# Shaping a nanobody against a Pseudoalteromonas HTH protein

The target is an HTH psq-type domain-containing protein from Pseudoalteromonas.

Target sequence: MLNNDPAFIEALKKISVHQLTITEASEQYHIPKRVLYKAARQQQVKQNKQKAYLIATQKRLQQSLRHVELELAGFS

Starting nanobody, numbered sequentially along the chain: QVQLVESGGGLVQAEGSLRLSCLVSGDISSLYYLGWYRQAPGKQREFVARIHSDGGTAYADSVRGRFTISKDNSKKTLYLQMGSLQPEDTAVYYCRLDSEDDYWGQGTQVTVSS

The two are predicted to dock like this:
């Protein structure tokens, strides 16, 4: 497919940072809009999953930090 | 099918403010850009501001600091708050939805008197 094409990668990058809309990227990089839309949608799903994982990890680490703080407070 | 209806245009004096609205009707996907473009007489249509479905925004240099784009997902409405208006902002303002398909509104006239 087009995943390793430098133009395709650059077009998706510009969409992801909101520099270009999907239509603008399609026109500028000469890639069919439906191809870019599908790829951008898949990228969004992947990014949402990564964000959810990081939020869950952050919550767990905050809970561990609070536990340690409580234990330390007991040594007064 | 998706339809976009702009409102809120009108005549305002320089340094005044207006808020444009764009009501989005129909089903749209979770990935999109909603935005405002404008066209002054005898000029090409130009980008003003847009907002991504995730909330990210972008502005043309000519309006940054003076205009604010926002959306209300529950009302399916896109807004453009325009402040410090100048005669050079006079144009027909168009709402645009760029998603799986590309849609434009009919436009609303904004006229800024000197």
């Amino acid at each position: 497919m087009l995943n390793n094409d430098p133009a395709f990668i650059e077009a998706l990058k510009k969409i992801s940072v909101h520099q270009l809309t999907i239509t603008e990227a399609s026109e500028q990089y000469h890639i069919p809009k439906r191809v870019l839309y599908k790829a951008a949608r898949q990228q969004q799903v992947k990014q949402n999953k990564q964000k959810a994982y990081l939020i869950a990890t952050q919550k767990r680490l905050q809970q561990s930090l609070r536990h340690v703080e409580l234990e330390l407070a007991g040594f007064s | 099918q998706v339809q976009l209806v702009e409102s809120g245009g009108g005549l305002v004096q320089a340094e005044g403010s207006l808020r444009l609205s764009c009501l989005v009707s129909g089903d749209i996907s979770s990935l999109y850009y909603l935005g405002w473009y404008r066209q002054a007489p005898g000029k090409q249509r130009e980008f003003v501001a847009r907002i991504h479905s995730d909330g990210g925004t972008a502005y043309a240099d000519s309006v940054r600091g003076r205009f604010t784009i926002s959306k209300d997902n529950s009302k399916k409405t896109l807004y453009l708050q325009m402040g410090s208006l100048q005669p050079e902002d006079t144009a027909v303002y168009y709402c645009r939805l760029d998603s799986e398909d590309d849609y434009w509104g009919q436009g609303t006239q904004v006229t800024v008197s000197s």

All structures and binding effects here are computed predictions, not experimental measurements.

## The loops around target H18, T21 and R41

Does the binder edit G56D favour or disfavour binding, with the starting design as the reference?

Result: It is predicted to do neither, and the reference stays. Binder G56 only grazes target H18, so there may be little to lose, though the candidate cannot be placed reliably.

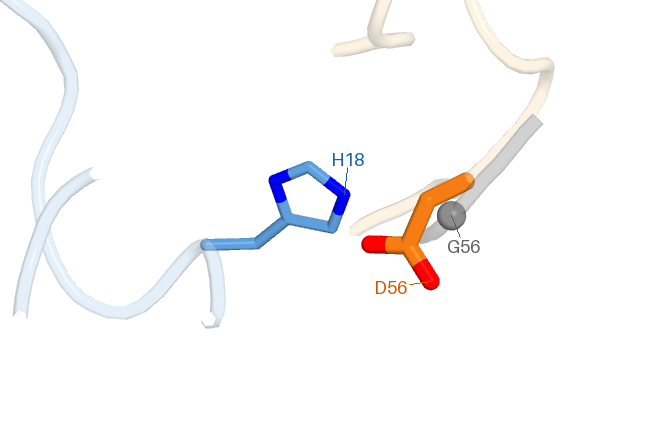
G56D beside target H18, with the old residue gray, the new one orange and target residues blue. Throughout, dashed lines are the polar contacts of just the one model drawn; the text goes by what most predictions agree on, which may be fewer bonds.

Do S30W and D98V together push affinity up or down?

Result: Down, by prediction. Binder S30 hydrogen-bonds to target R41, while binder D98 hydrogen-bonds to target T21 and T23 and forms a salt bridge with K33. Valine cannot make those side-chain bonds, but the new pose is uncertain and the bulky tryptophan may also contribute.

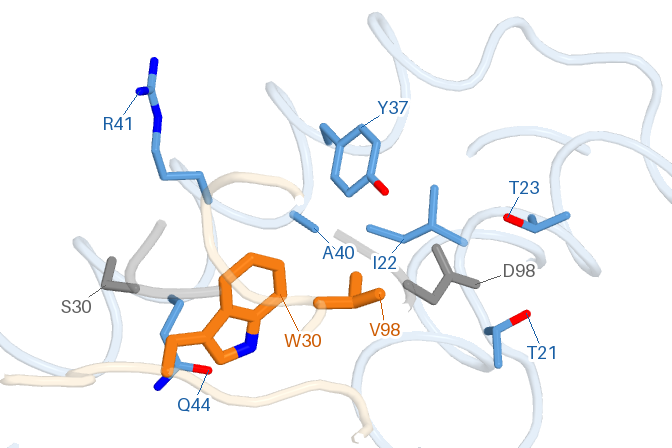
S30W and D98V with target T21, T23, Y37 and R41.

Is L31Q favourable or unfavourable for binding?

Result: Unfavourable in the model. Binder L31 rests against target I22, Y37, A40, R41 and Q44. No dependable pose emerges for glutamine, whose polar amide plausibly suits this patch less well than leucine's hydrocarbon.

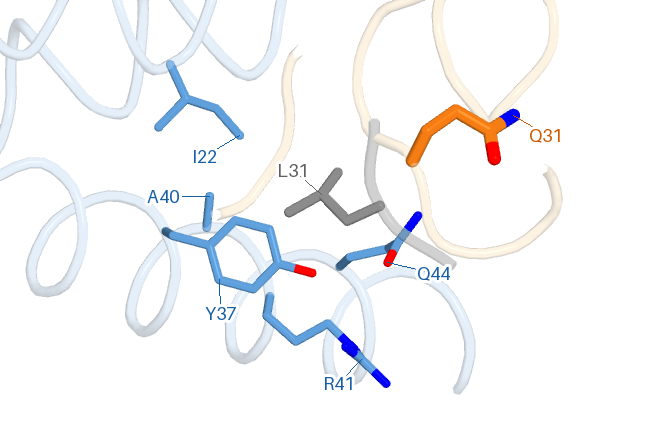
L31Q laid onto the earlier pose, among target I22, Y37, A40, R41 and Q44.

What does D98F do to the strength of the complex?

Result: It is expected to weaken it. The ring's placement is unclear, but it cannot reproduce aspartate's bonds to target T21, T23 and K33. This lone edit suggests that the site prefers a small, charged partner.

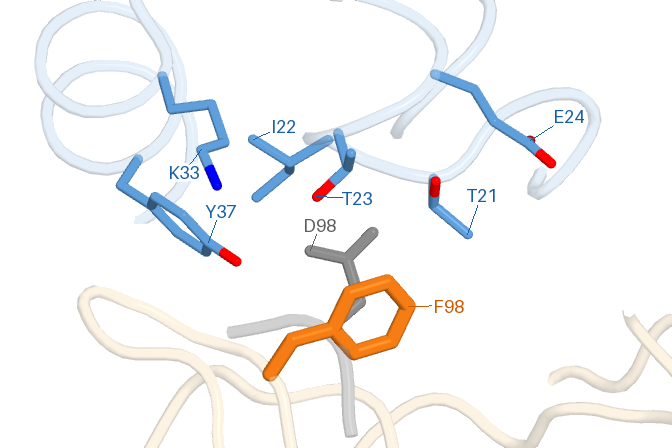
D98F near target T21, T23 and K33.

True or false: S30A boosts affinity?

Result: False; predicted affinity stays level, and serine is retained. Alanine gives up the hydrogen bond to target R41, and binder S29 loses its bond to target Y37. Neither bond appears essential.

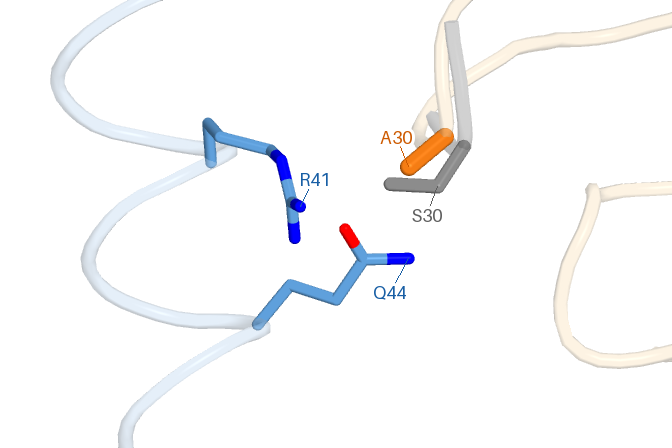
S30A beside target R41 and Q44.

Do A58S and D102Q favour or disfavour binding?

Result: They disfavour it in the prediction. Binder A58 only brushes target H18, as binder D102 does target T23 and K33. These faint contacts do not explain the loss, and the candidate's pose is unresolved.

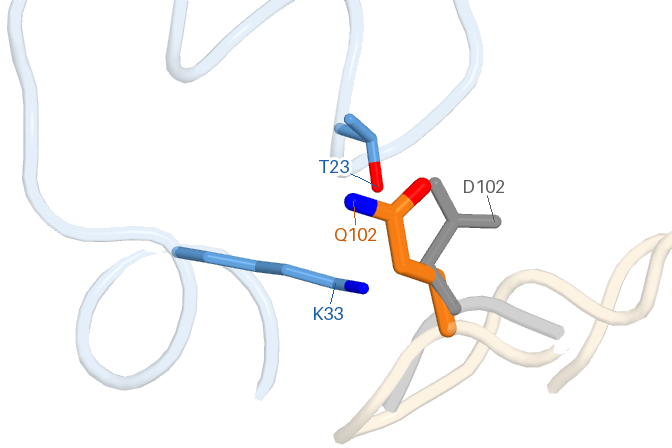
D102Q beside target T23 and K33.

## The target surface from I15 to E24

Which way do Y33L and H52L move affinity?

Result: Down, as modelled. Binder Y33 hydrogen-bonds to target H18 and the I15 backbone, and both binder rings lie against H18. Leucines offer neither rings nor side-chain hydrogen bonds, a possible cost, though there is no trustworthy pose to confirm it.

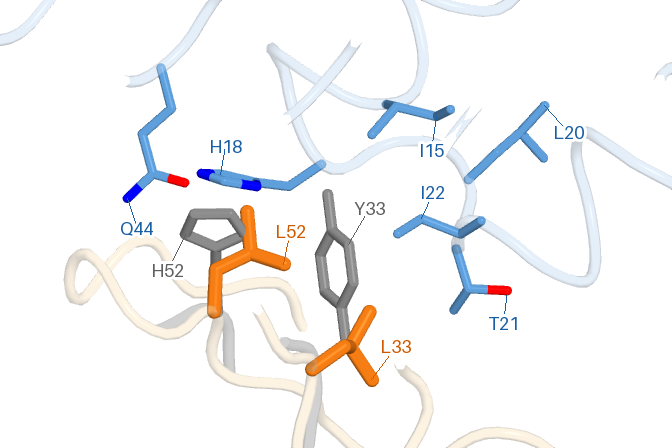
Y33L and H52L with target I15, H18, T21 and Q44.

Is the pair Y33I and D54L favourable or unfavourable?

Result: Neither; it is computed to be about neutral, so the start remains the reference. Both binder positions lose their hydrogen bonds, but I33 nestles against target T21 and L54 against target Q44. New bonds from binder S53 to target Q44 and from binder D98 to the target I22 backbone may help compensate.

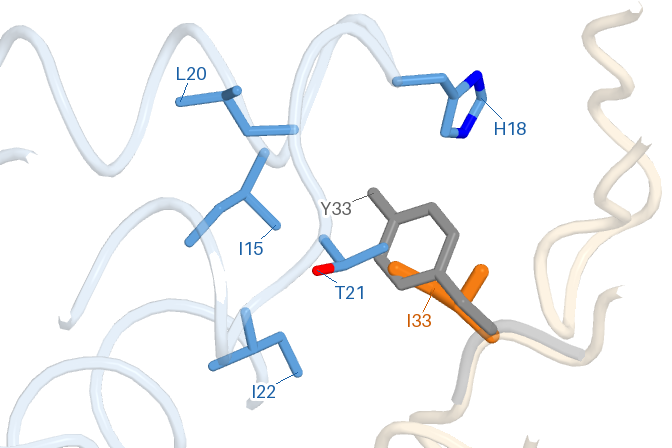
Y33I among target I15, H18, T21 and I22.

What do Y33R and R50W do to the complex?

Result: They strengthen it in the model, and this candidate becomes the reference. Binder R33 hydrogen-bonds to the target backbone at I15 and L20, a role suited to arginine's reach. Binder W50 lies against target H18 and T21, giving up R50's backbone bonds and its salt bridge to target E24.

The pose also shifts: binder L31 leaves target I22 and bonds to target R41 through its backbone. The gain cannot be assigned to either edit alone.

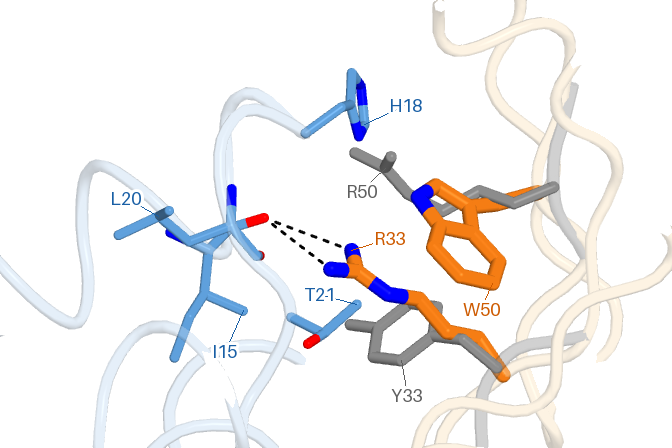
Y33R and R50W near target I15, H18, L20 and T21, with the old binder laid onto the new pose.

True or false: R33K with R96T raises affinity?

Result: False; predicted affinity falls sharply, with no reliable pose. Lysine keeps the charge but may not span the target backbone at I15 and L20 as arginine does. Threonine cannot replace binder R96's salt bridge to target E24. Either loss could matter.

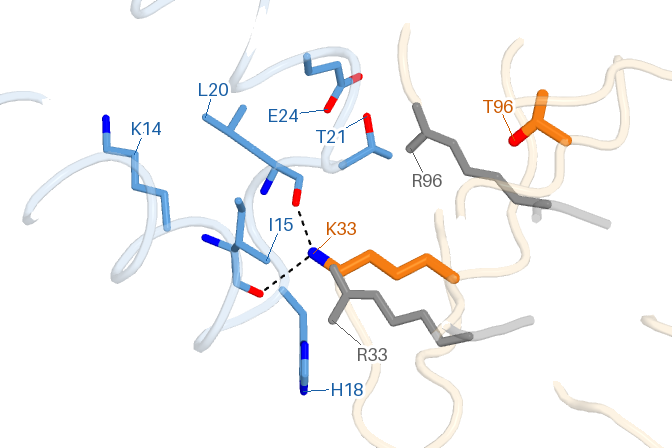
R33K and R96T with target I15, L20, T21 and E24.

## CDR1 and its surroundings

Do L31V and E100G favour or disfavour binding?

Result: They are predicted to disfavour it strongly. Glycine removes the binder E100 side chain that leans on target R34 and Y37, while branched valine might disturb binder L31's backbone bond to target R41. With the pose uncertain, both explanations are tentative.

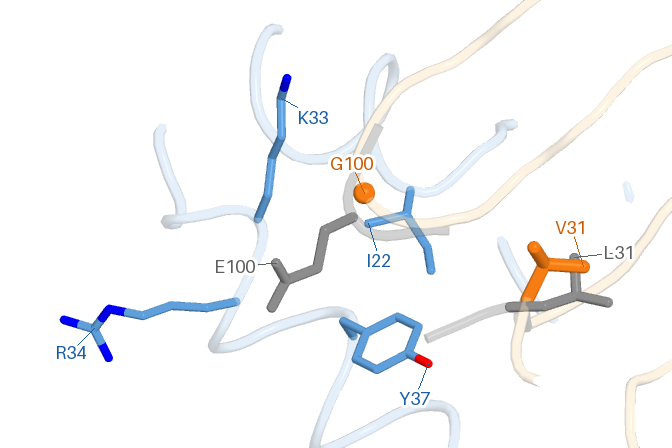
L31V and E100G with target I22, K33, R34 and Y37.

Does Y32F push affinity up or down?

Result: Up, by prediction, and F32 joins the reference. Both rings sit among target I15, I22, Y37, A40 and R41, so this largely nonpolar pocket may prefer a ring without a hydroxyl. The backbones of binder S30 and E100 also gain bonds to target R41 and K33, respectively.

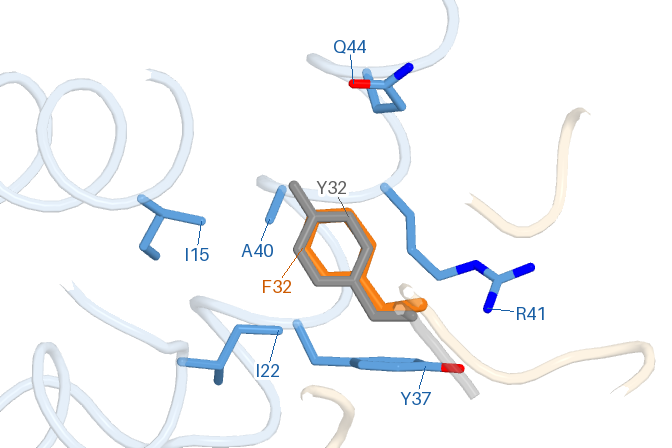
Y32F among target I15, I22, Y37, A40 and R41.

Is R33L favourable or unfavourable for binding?

Result: Highly unfavourable in the model. The candidate finds no convincing placement, and leucine's side chain cannot donate hydrogen bonds to the target backbone at I15 and L20. Isoleucine was tolerated here alongside D54L, so the need for arginine may belong to the shifted pose.

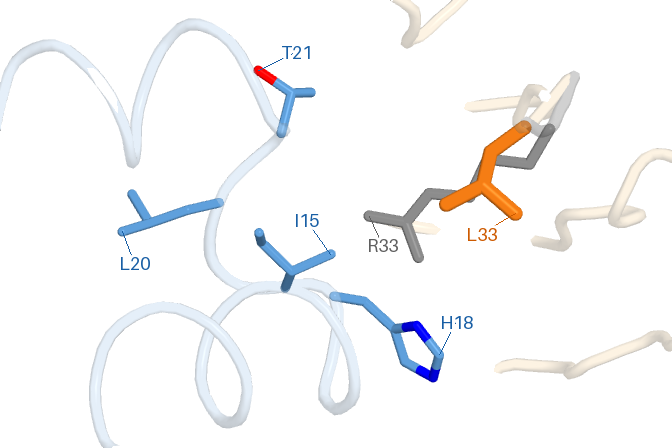
R33L laid onto the earlier pose, near target I15, H18, L20 and T21.

## CDR2 and the target helix around Q44

What do S53Y and D54T do to the strength of the complex?

Result: They are expected to strengthen it, and both enter the reference. Binder S53 hydrogen-bonds to target R41; Y53 bonds to that residue's backbone and also lies along R41 and Q44. At binder position 54, threonine trades target N48 for a bond to Q44 and packing against Q44 and V45. Together they seem to fit the helix more closely.

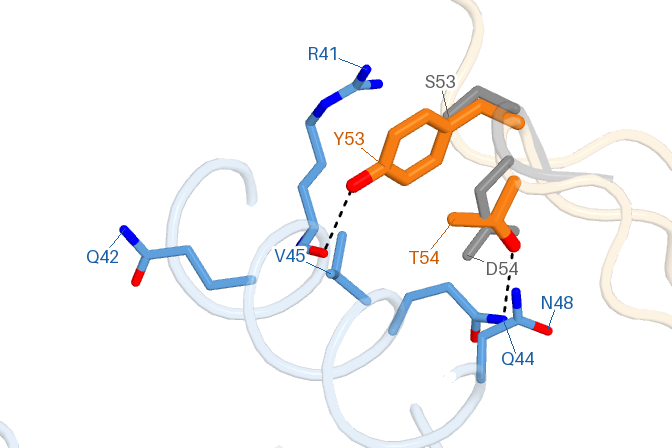
S53Y and D54T with target R41, Q44, V45 and N48.

True or false: H52D with Y53E improves affinity?

Result: False; computed affinity drops steeply. Binder E53 gains a salt bridge to target R41 but loses tyrosine's packing and backbone bond, and binder positions 52 and 54 stop hydrogen-bonding to target Q44. The charge pair apparently cannot repay the lost fit.

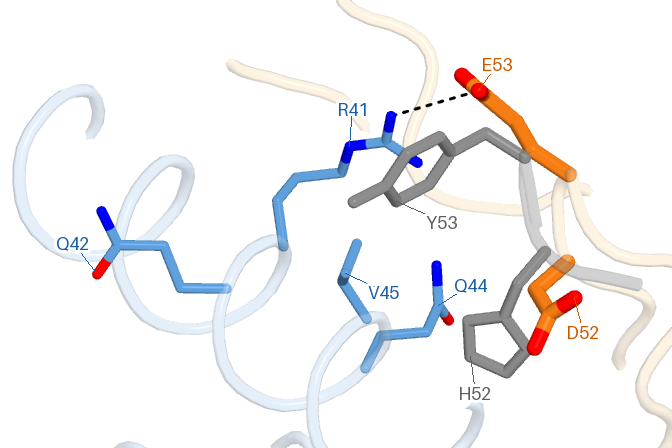
H52D and Y53E with target R41, Q42, Q44 and V45.

## CDR3 and target T21 to E24

Does R96N favour or disfavour binding?

Result: It strongly disfavours predicted binding. Binder R96 rests on target T21 and pairs with E24, whereas the short, neutral asparagine hardly reaches T21. Binder R45 picks up a salt bridge to target E24, but this seems a poor substitute.

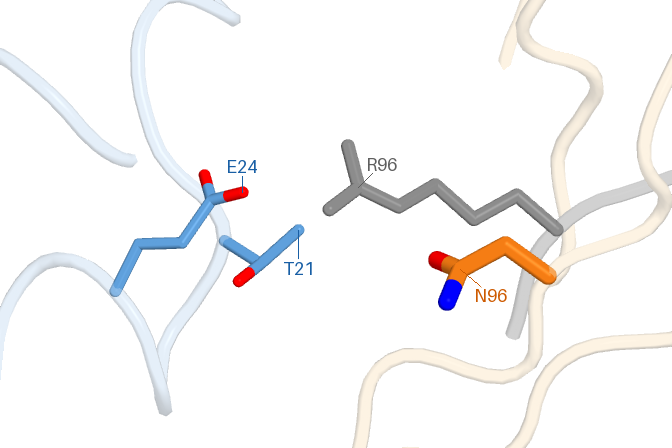
R96N beside target T21 and E24.

Do T57V and D98T send affinity up or down?

Result: Far down, as modelled, leaving the pose in doubt. Binder T57 merely skims target K51, while binder D98 now sits against target T21 and I22 and bonds to the I22 backbone. Disturbing that fit is a plausible cause, but the edits are not tested separately.

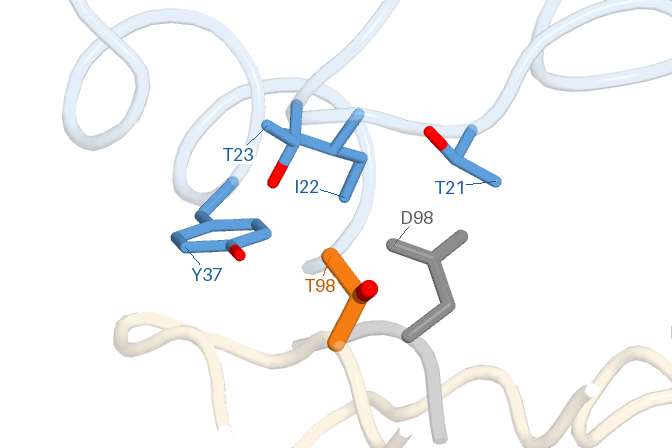
D98T among target T21, I22, T23 and Y37.

## What this target wants from a binder

The best design carries Y32F, Y33R, R50W, S53Y and D54T. It is predicted to bind far better than the start, with moderate confidence in its modelled interface.

Final sequence: QVQLVESGGGLVQAEGSLRLSCLVSGDISSLFRLGWYRQAPGKQREFVAWIHYTGGTAYADSVRGRFTISKDNSKKTLYLQMGSLQPEDTAVYYCRLDSEDDYWGQGTQVTVSS

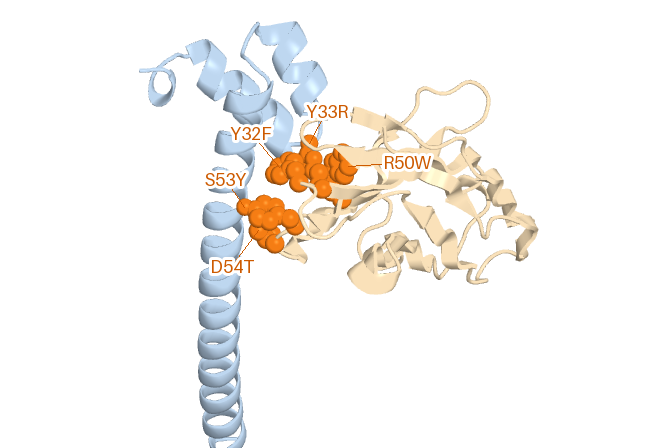
The final complex, with the target pale blue, the binder pale orange and side chains that differ from the start as orange spheres.

In CDR1, the predictions favour a nonpolar ring at binder position 32, against target I15, I22 and A40, and arginine at 33 to reach the target backbone. That arginine is favoured together with tryptophan at 50, which covers target H18. Along target R41 to V45, they favour binder H52, Y53 and T54, which combine packing with hydrogen bonds. In CDR3, they favour arginine at 96 for target E24 and aspartate at 98 beside target T21 and I22.

The same predictions argue against shortening either arginine, putting a hydrophobic residue at 98, or making 52 and 53 both acidic, even for a new salt bridge. Leucine is also the safer choice at 31, since both candidates that replace it fare worse.